Interviewer: The target is the DUF930 domain-containing protein from Paludibacterium paludis, possibly a single domain of it, and the binder is a nanobody. Both chains are numbered sequentially from their first residue, without an antibody numbering scheme.

Target sequence: MQTVLWKSVMTTVLIGITALAHADEPVKLSEAQQKRVDAAIARLKSAEDRATASAWSTAKKAAEILCGPASLRAAKKQDPSVDKVFLGDNSTESLKLVSAGRLEGRGSMRTRKGWRDMTFVCTLNPMSGKTVRVAITPTR

Starting nanobody: DVQLQASGGGSVQAGGSLRLSCVASQNIAGSNGLGWYRQVPGSQRERVALIFLRDGWDAGSVEGRFTISRDNAKNSIYLQMNNLKPEDSAVYYCRAPNSDRYWGQGTQVTVSS

Co-folded model of the target and the binder:
Amino acid sequence: MQTVLWKSVMTTVLIGITALAHADEPVKLSEAQQKRVDAAIARLKSAEDRATASAWSTAKKAAEILCGPASLRAAKKQDPSVDKVFLGDNSTESLKLVSAGRLEGRGSMRTRKGWRDMTFVCTLNPMSGKTVRVAITPTR
Amino acid sequence: DVQLQASGGGSVQAGGSLRLSCVASQNIAGSNGLGWYRQVPGSQRERVALIFLRDGWDAGSVEGRFTISRDNAKNSIYLQMNNLKPEDSAVYYCRAPNSDRYWGQGTQVTVSS
Repeated sequence: MQTVLWKSVMTTVLIGITALAHADEPVKLSEAQQKRVDAAIARLKSAEDRATASAWSTAKKAAEILCGPASLRAAKKQDPSVDKVFLGDNSTESLKLVSAGRLEGRGSMRTRKGWRDMTFVCTLNPMSGKTVRVAITPTR
Repeated sequence: DVQLQASGGGSVQAGGSLRLSCVASQNIAGSNGLGWYRQVPGSQRERVALIFLRDGWDAGSVEGRFTISRDNAKNSIYLQMNNLKPEDSAVYYCRAPNSDRYWGQGTQVTVSS
């Protein structure tokens, strides 16, 4: 196993090493999505808010900037009293950019009865940079 | 670790107001999920108010009675609580990034009818 088969085993070892190195590659936004994100951040009125939003993770930028408006509309369809939606929380695990086409996570929505916890799936169009839909599941 | 100091609690009659303050030991600019939480003994902590940006992505409590704000220069967030009700009585905690383990002592709010 350590001789001529080692070249075959070395290929297996390289495949294993390559697979491990590949498994954690960060997901990136498309050029169209990044352009929308950058433009939205630039339009924030205060320098402090621009700096704050610029420091967000890619997943947080996608959540608040790309998915936010559609999330509010989706939440209002379920409960018309919803007037705010927050996507993500203090935990880095609260948001996952699965691909340029899909963001998943936890969030909160403010209703007449109080803050409700929820999970969401945001479907994105990477070519246009637009949000296709947001599905919200209250979890309380 | 970010250390948090909540203050401004106290006793107040129903219908009254209080302003809570929370000072962080480190710069809170760029933070995800700054907010206020409260806990009644024997219950889990519940979310009261969240803020991400100073000028547009803040959200206080339901009914509009509570308003959250932040002052990055002072590393502080605030909770303005108006028209207080007895069911608002609780220990109030603030939370900043990287403080998942440490909630601090909180500040007691007691609203009497």

All structures and binding effects discussed here are computed estimates, and only experiments could confirm them. Round one is p.Ile51Trp, in the second binding loop, CDR2. What does the isoleucine do beforehand?

Designer: Very little at the surface: the binder's Ile51 only grazes the target's Phe86. With tryptophan there, the design is predicted to bind more weakly, so the starting sequence remains the baseline. The model finds no placement of Trp51 it can trust, so there are no new contacts to interpret. One plausible reading is that such a large side chain has no room at this position.

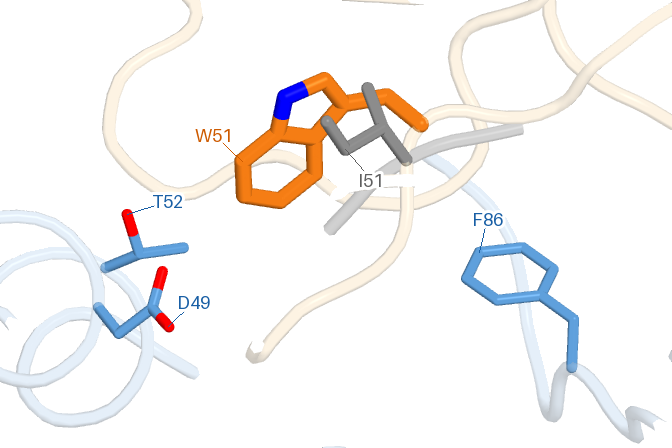
Close-up of p.Ile51Trp, with the old side chain in gray, the new one in orange and the target's Asp49, Thr52 and Phe86 in blue. The close-ups each come from a single predicted structure, whose polar contacts are dashed; a bond that most other predictions lack is treated as absent in the text.

Interviewer: Next is p.Leu53Arg, also in CDR2. What is lost if that leucine goes?

Designer: A good deal of contact. The binder's Leu53 sits against the target's Leu44, Asp49, Thr52 and Trp56, a largely greasy patch with an acid at its edge. The arginine variant underperforms in silico by a wide margin, and the baseline is unchanged. Arg53 has no reliable modelled position. An acid nearby might seem to invite a positive charge, but the likely problem is that a long, charged chain replaces a compact, oily one beside Leu44 and Trp56.

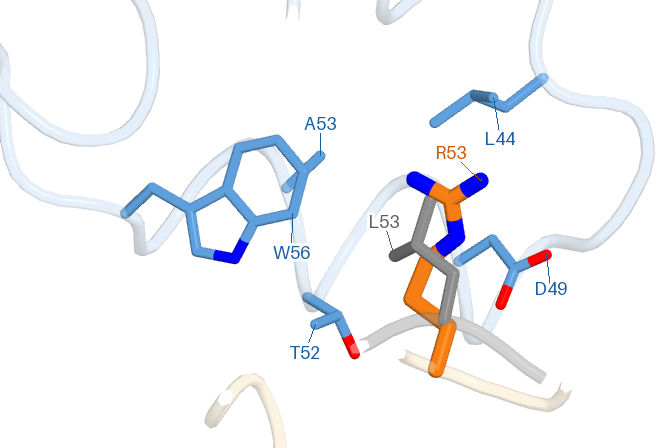
Close-up of p.Leu53Arg, with the target's Leu44, Asp49, Thr52, Ala53 and Trp56.

Interviewer: The following round tests p.Ala59Leu, near the end of CDR2. What surrounds the alanine?

Designer: The binder's Ala59 lies against the target's Lys84, Phe86 and Trp115. Swapping in leucine comes out behind in the prediction, so alanine stays. The new side chain can't be placed with confidence. Since leucine is just as greasy as alanine but larger, size is the likelier objection: the alanine seems to sit close to the target already, with little space to spare.

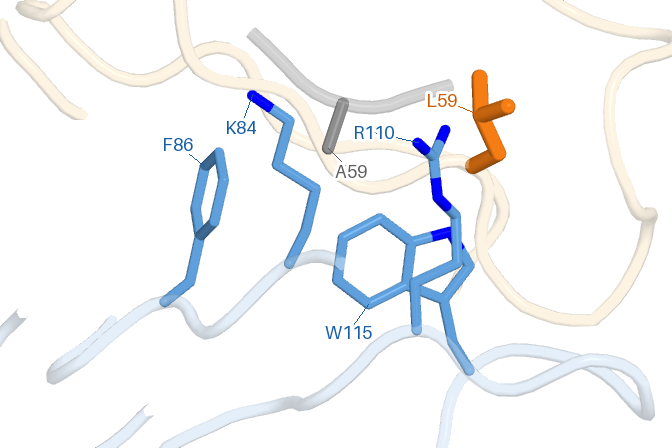
Close-up of p.Ala59Leu, the variant laid onto the earlier design's pose, with the target's Lys84, Phe86, Arg110 and Trp115.

Interviewer: Then p.Trp57Tyr, one aromatic residue for another in CDR2. What does the tryptophan touch?

Designer: Only glancingly, the target's Leu44 and Phe86. With tyrosine, the modelled interaction gets much stronger, and p.Trp57Tyr joins the baseline. Tyr57 now rests against the target's Lys84, Phe86, Arg110 and Trp115. Around it, the binder's Phe52 reaches Lys84, the backbone of Asp58 hydrogen-bonds to Arg110, and Arg54 trades its salt bridge with Glu48 for one with Asp49, while losing a backbone hydrogen bond to Asp49. Tyrosine may suit this mixed patch because it is aromatic yet smaller than tryptophan and carries a polar hydroxyl.

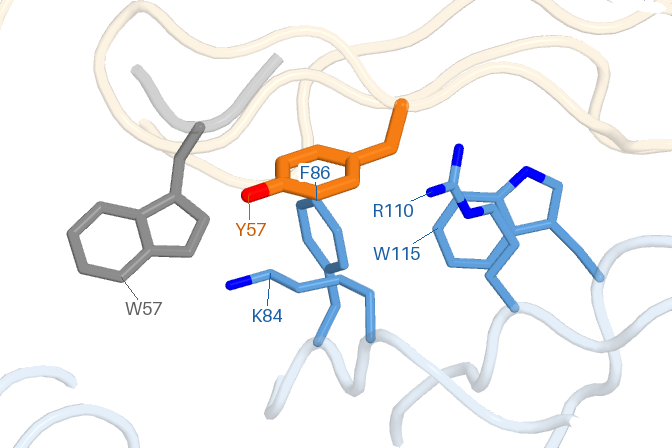
Close-up of p.Trp57Tyr, the old binder laid onto the new pose, with the target's Lys84, Phe86, Arg110 and Trp115.

Interviewer: Moving to the first loop, CDR1, the substitution is p.Leu34Tyr. Does Leu34 meet the target?

Designer: Not in any lasting way. Even so, the tyrosine version is far inferior by the score, and Leu34 is kept. Tyr34 has no dependable pose, and the contacts don't explain the drop. A residue that makes no steady contact can still matter by supporting the loop from within, and a bulkier, more polar side chain could disturb that.

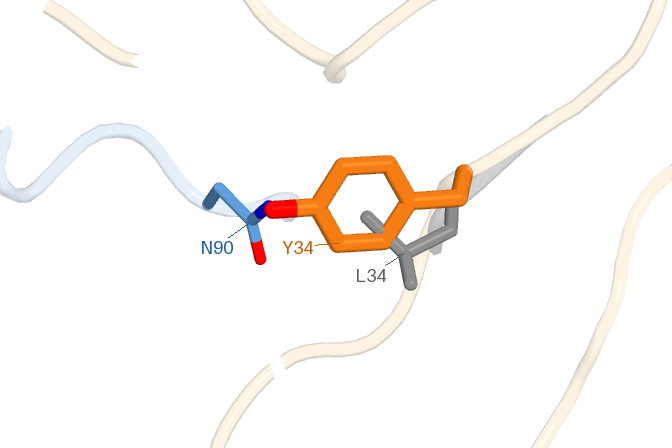
Close-up of p.Leu34Tyr, with the target's Asn90.

Interviewer: Staying in CDR1, p.Ser31Arg puts a long, charged chain in place of a small one. What is Ser31 doing?

Designer: Nothing steady against the target. The arginine variant is predicted to bind much more weakly, leaving the baseline as it was. Arg31 isn't placed reliably either, so the contacts give no direct cause. Its length and charge are the obvious suspects, though that is only a guess.

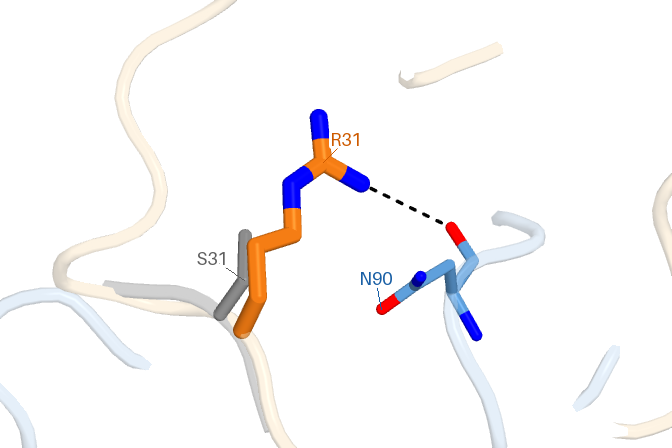
Close-up of p.Ser31Arg, with the target's Asn90.

Interviewer: The same serine then becomes histidine, p.Ser31His. Is a smaller ring any different from arginine?

Designer: It starts from the same situation, a serine without steady target contact. Histidine also falls behind in silico, though by less than arginine does, and serine remains. His31 just brushes the target's Trp56. That faint touch evidently doesn't pay for the change, perhaps because the position prefers a small side chain.

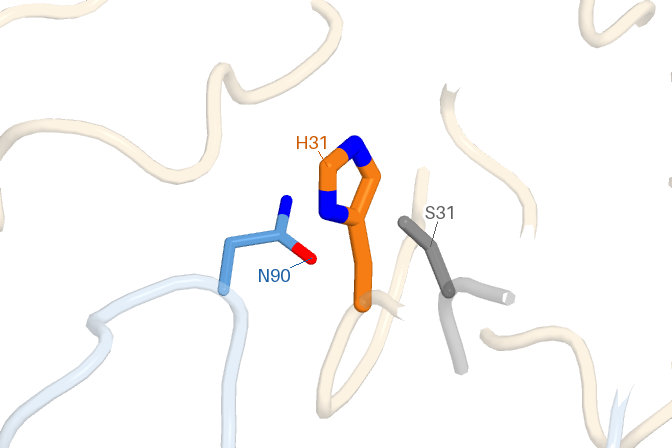
Close-up of p.Ser31His, with the target's Asn90.

Interviewer: Back to position 34 with p.Leu34Phe, which stays greasy. How does it compare with the leucine, which has no steady contact of its own?

Designer: It comes out far behind in the prediction, and the baseline holds. As with tyrosine, the model offers no trustworthy position for Phe34. Since phenylalanine lacks tyrosine's hydroxyl, polarity alone can't account for both results; the added bulk of a ring might.

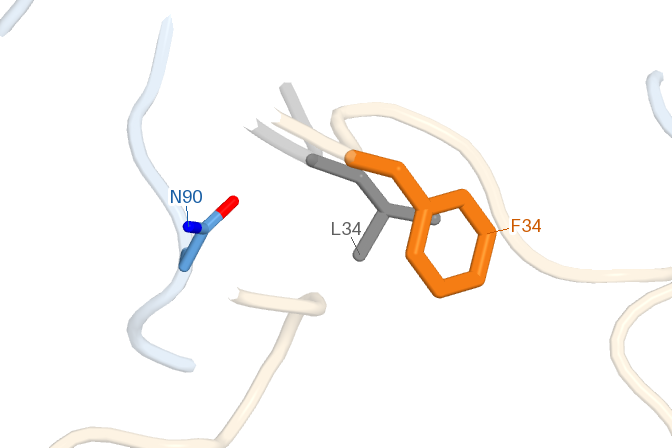
Close-up of p.Leu34Phe, with the target's Asn90.

Interviewer: p.Leu53Ile is about as gentle as a substitution gets. What does Leu53 touch in the current baseline?

Designer: The target's Leu44, Asp49, Thr52, Ala53 and Trp56. Despite the close resemblance, the modelled interaction gets much weaker with isoleucine, so leucine stays. Ile53 has no confident placement. The two side chains match in size and greasiness but branch at different points, so the pocket probably depends on shape as well as oiliness.

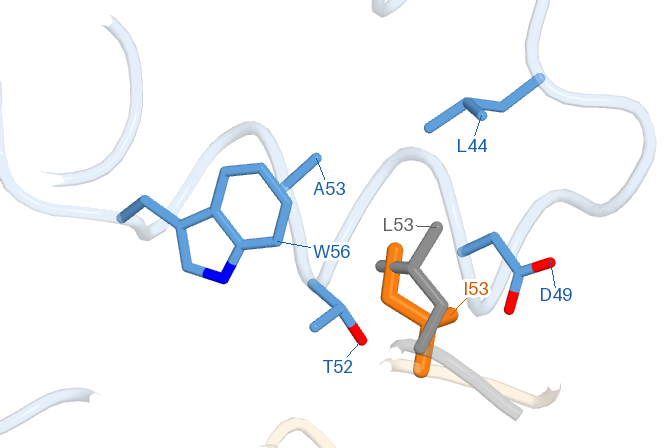
Close-up of p.Leu53Ile, with the target's Leu44, Asp49, Thr52, Ala53 and Trp56.

Interviewer: Another greasy exchange in CDR2 is p.Leu50Phe. What does Leu50 contribute?

Designer: It rests on the target's Phe86 and Trp115, both aromatic. One might expect a further ring to be welcome there, but phenylalanine is greatly inferior by the score, and Leu50 is retained. No reliable pose emerges for Phe50. The larger, flat ring probably fits poorly in a space that leucine already fills.

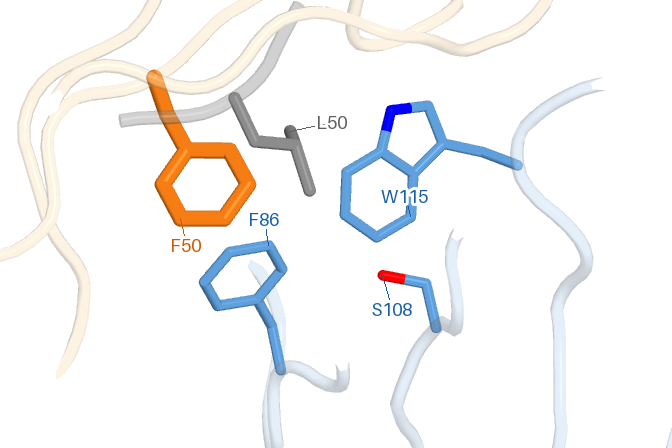
Close-up of p.Leu50Phe, with the target's Phe86, Ser108 and Trp115.

Interviewer: Now position 57 again, with p.Tyr57Asp. The tyrosine lies against Lys84, Phe86, Arg110 and Trp115 of the target, so could an acid exploit those positive charges?

Designer: In part, it does, yet the variant underperforms in silico by a large margin, and Tyr57 stays. Asp57 forms a salt bridge with the target's Lys84 but gives up the contacts with Phe86, Arg110 and Trp115. Nearby, the binder's Phe52 leaves Trp56 and Lys84 for Lys60, while Arg54 swaps its salt bridge with Asp49 for one with Glu48 and gains a backbone hydrogen bond to Asp49. The likely lesson is that one charge pair doesn't replace a broad aromatic surface.

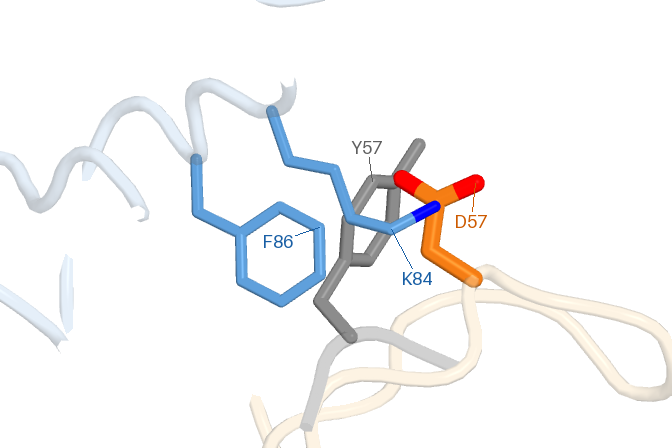
Close-up of p.Tyr57Asp, the old binder laid onto the new pose, with the target's Lys84 and Phe86.

Interviewer: Position 34 returns with p.Leu34Arg. The leucine still has no steady contact, so does a charge find a partner?

Designer: No. Arginine is predicted to bind more weakly, and the baseline doesn't move. Arg34 itself makes no steady contact with the target. Elsewhere the binder's Arg54 settles on Ser46 and its Arg70 forms a salt bridge with Asp49, but these gains don't rescue the design. A charge may be poorly tolerated where a greasy residue supports the loop.

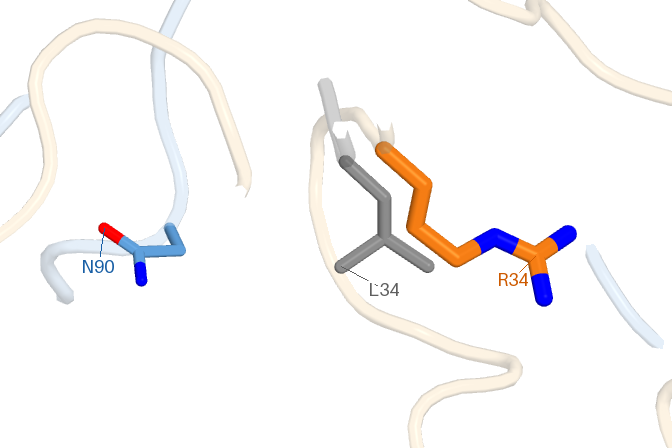
Close-up of p.Leu34Arg, with the target's Asn90.

Interviewer: Next, p.Gly30Leu gives a bare CDR1 position a side chain. What does the glycine touch?

Designer: It skims the target's Thr52, Ala55 and Trp56. The leucine variant comes out a long way behind in the prediction, and glycine is kept. Leu30 does settle against Ala55, so a new contact forms without any overall benefit. Glycine gives a loop unusual freedom, and losing that may cost more than the contact returns.

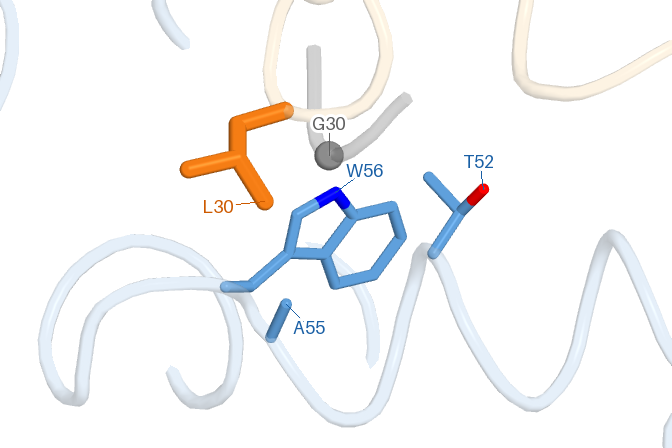
Close-up of p.Gly30Leu, with the target's Thr52, Ala55 and Trp56.

Interviewer: And p.Ser31Ile, a greasy option for the serine that has no steady partner?

Designer: The modelled interaction becomes much weaker, so Ser31 remains. Ile31 can't be positioned with confidence. Arginine, histidine and isoleucine differ widely in character, but all are larger than serine, which makes size the simplest shared explanation.

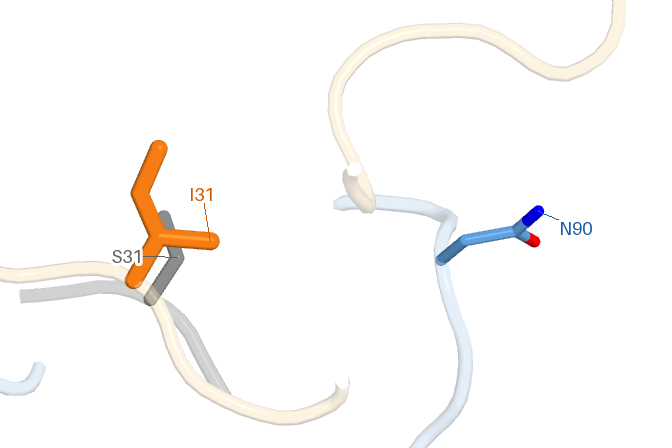
Close-up of p.Ser31Ile, with the target's Asn90.

Interviewer: p.Gly33Gln places a long polar side chain in CDR1. What is there before?

Designer: A glycine that barely meets the target's Phe86 and Asn90. With glutamine, the design outperforms the baseline in silico by a plain margin, and p.Gly33Gln is carried forward alongside p.Trp57Tyr. The side chain of Gln33 hydrogen-bonds to the backbone of the target's Gly88 and lies against Asp89. The binder's Asn32 also contacts Gly88 and hydrogen-bonds to Ser94, and its Asp100 meets Ser91. A polar chain with enough reach probably suits this polar loop.

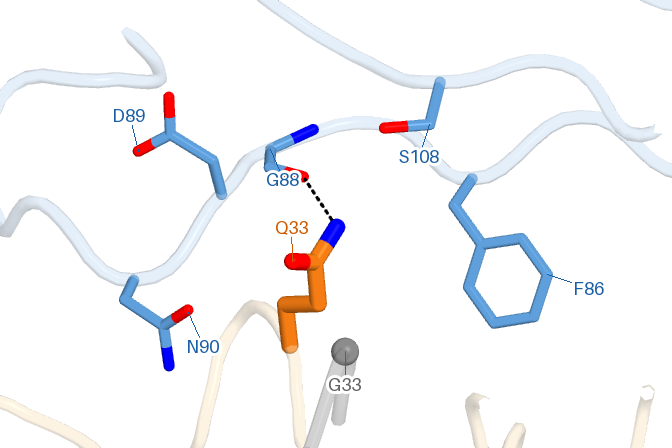
Close-up of p.Gly33Gln, with the target's Phe86, Gly88, Asp89, Asn90 and Ser108.

Interviewer: Then p.Leu53Pro, at the leucine that touches Leu44, Asp49, Thr52 and Trp56. How does it fare?

Designer: Proline is far inferior by the score, and the baseline keeps Leu53. Pro53 has no dependable pose. Proline is greasy too, but its rigid ring constrains the backbone and can't fill space as leucine does.

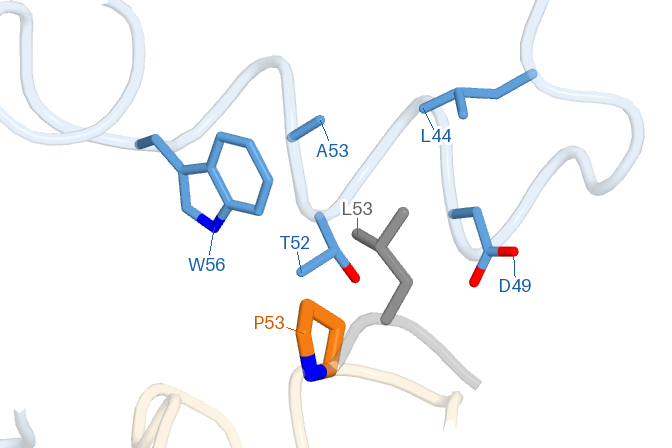
Close-up of p.Leu53Pro, with the target's Leu44, Asp49, Thr52, Ala53 and Trp56.

Interviewer: That was the last round. Which design stands at the end?

Designer: The starting nanobody with p.Trp57Tyr and p.Gly33Gln, predicted to bind far more tightly than the original.

Final design: DVQLQASGGGSVQAGGSLRLSCVASQNIAGSNQLGWYRQVPGSQRERVALIFLRDGYDAGSVEGRFTISRDNAKNSIYLQMNNLKPEDSAVYYCRAPNSDRYWGQGTQVTVSS

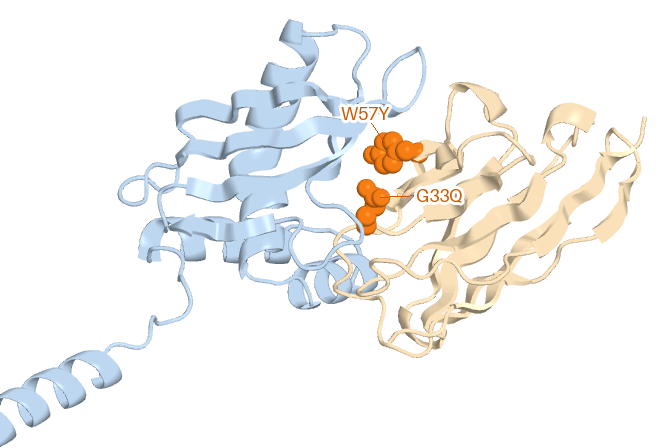
The whole final complex, target in pale blue and binder in pale orange, with the substituted side chains, Gln33 and Tyr57, as orange spheres.

Interviewer: So what does this target want from a binder?

Designer: The predictions favor a snug CDR2 centred on the target's Phe86, Trp115 and Trp56. Leucine is preferred at 53, where arginine, isoleucine and proline all fall far behind, and at 50, where phenylalanine does. Position 59 favors small alanine over leucine. At 57, tyrosine beats both tryptophan and aspartate, pointing to an aromatic side chain of moderate size.

In CDR1, a long polar residue at 33 is favored for reaching the loop around Gly88. Glycine at 30, serine at 31 and leucine at 34 are best left alone, though the contacts don't fully explain why.

The binder's Arg47, bridging to the target's Asp117, and Arg54, bridging to Asp49, look useful, as does Phe52 against Phe86. None of these was varied, so their importance is inferred from contacts alone. What the predictions advise against is extra bulk in tight places, and trading broad greasy contact for a single charge pair.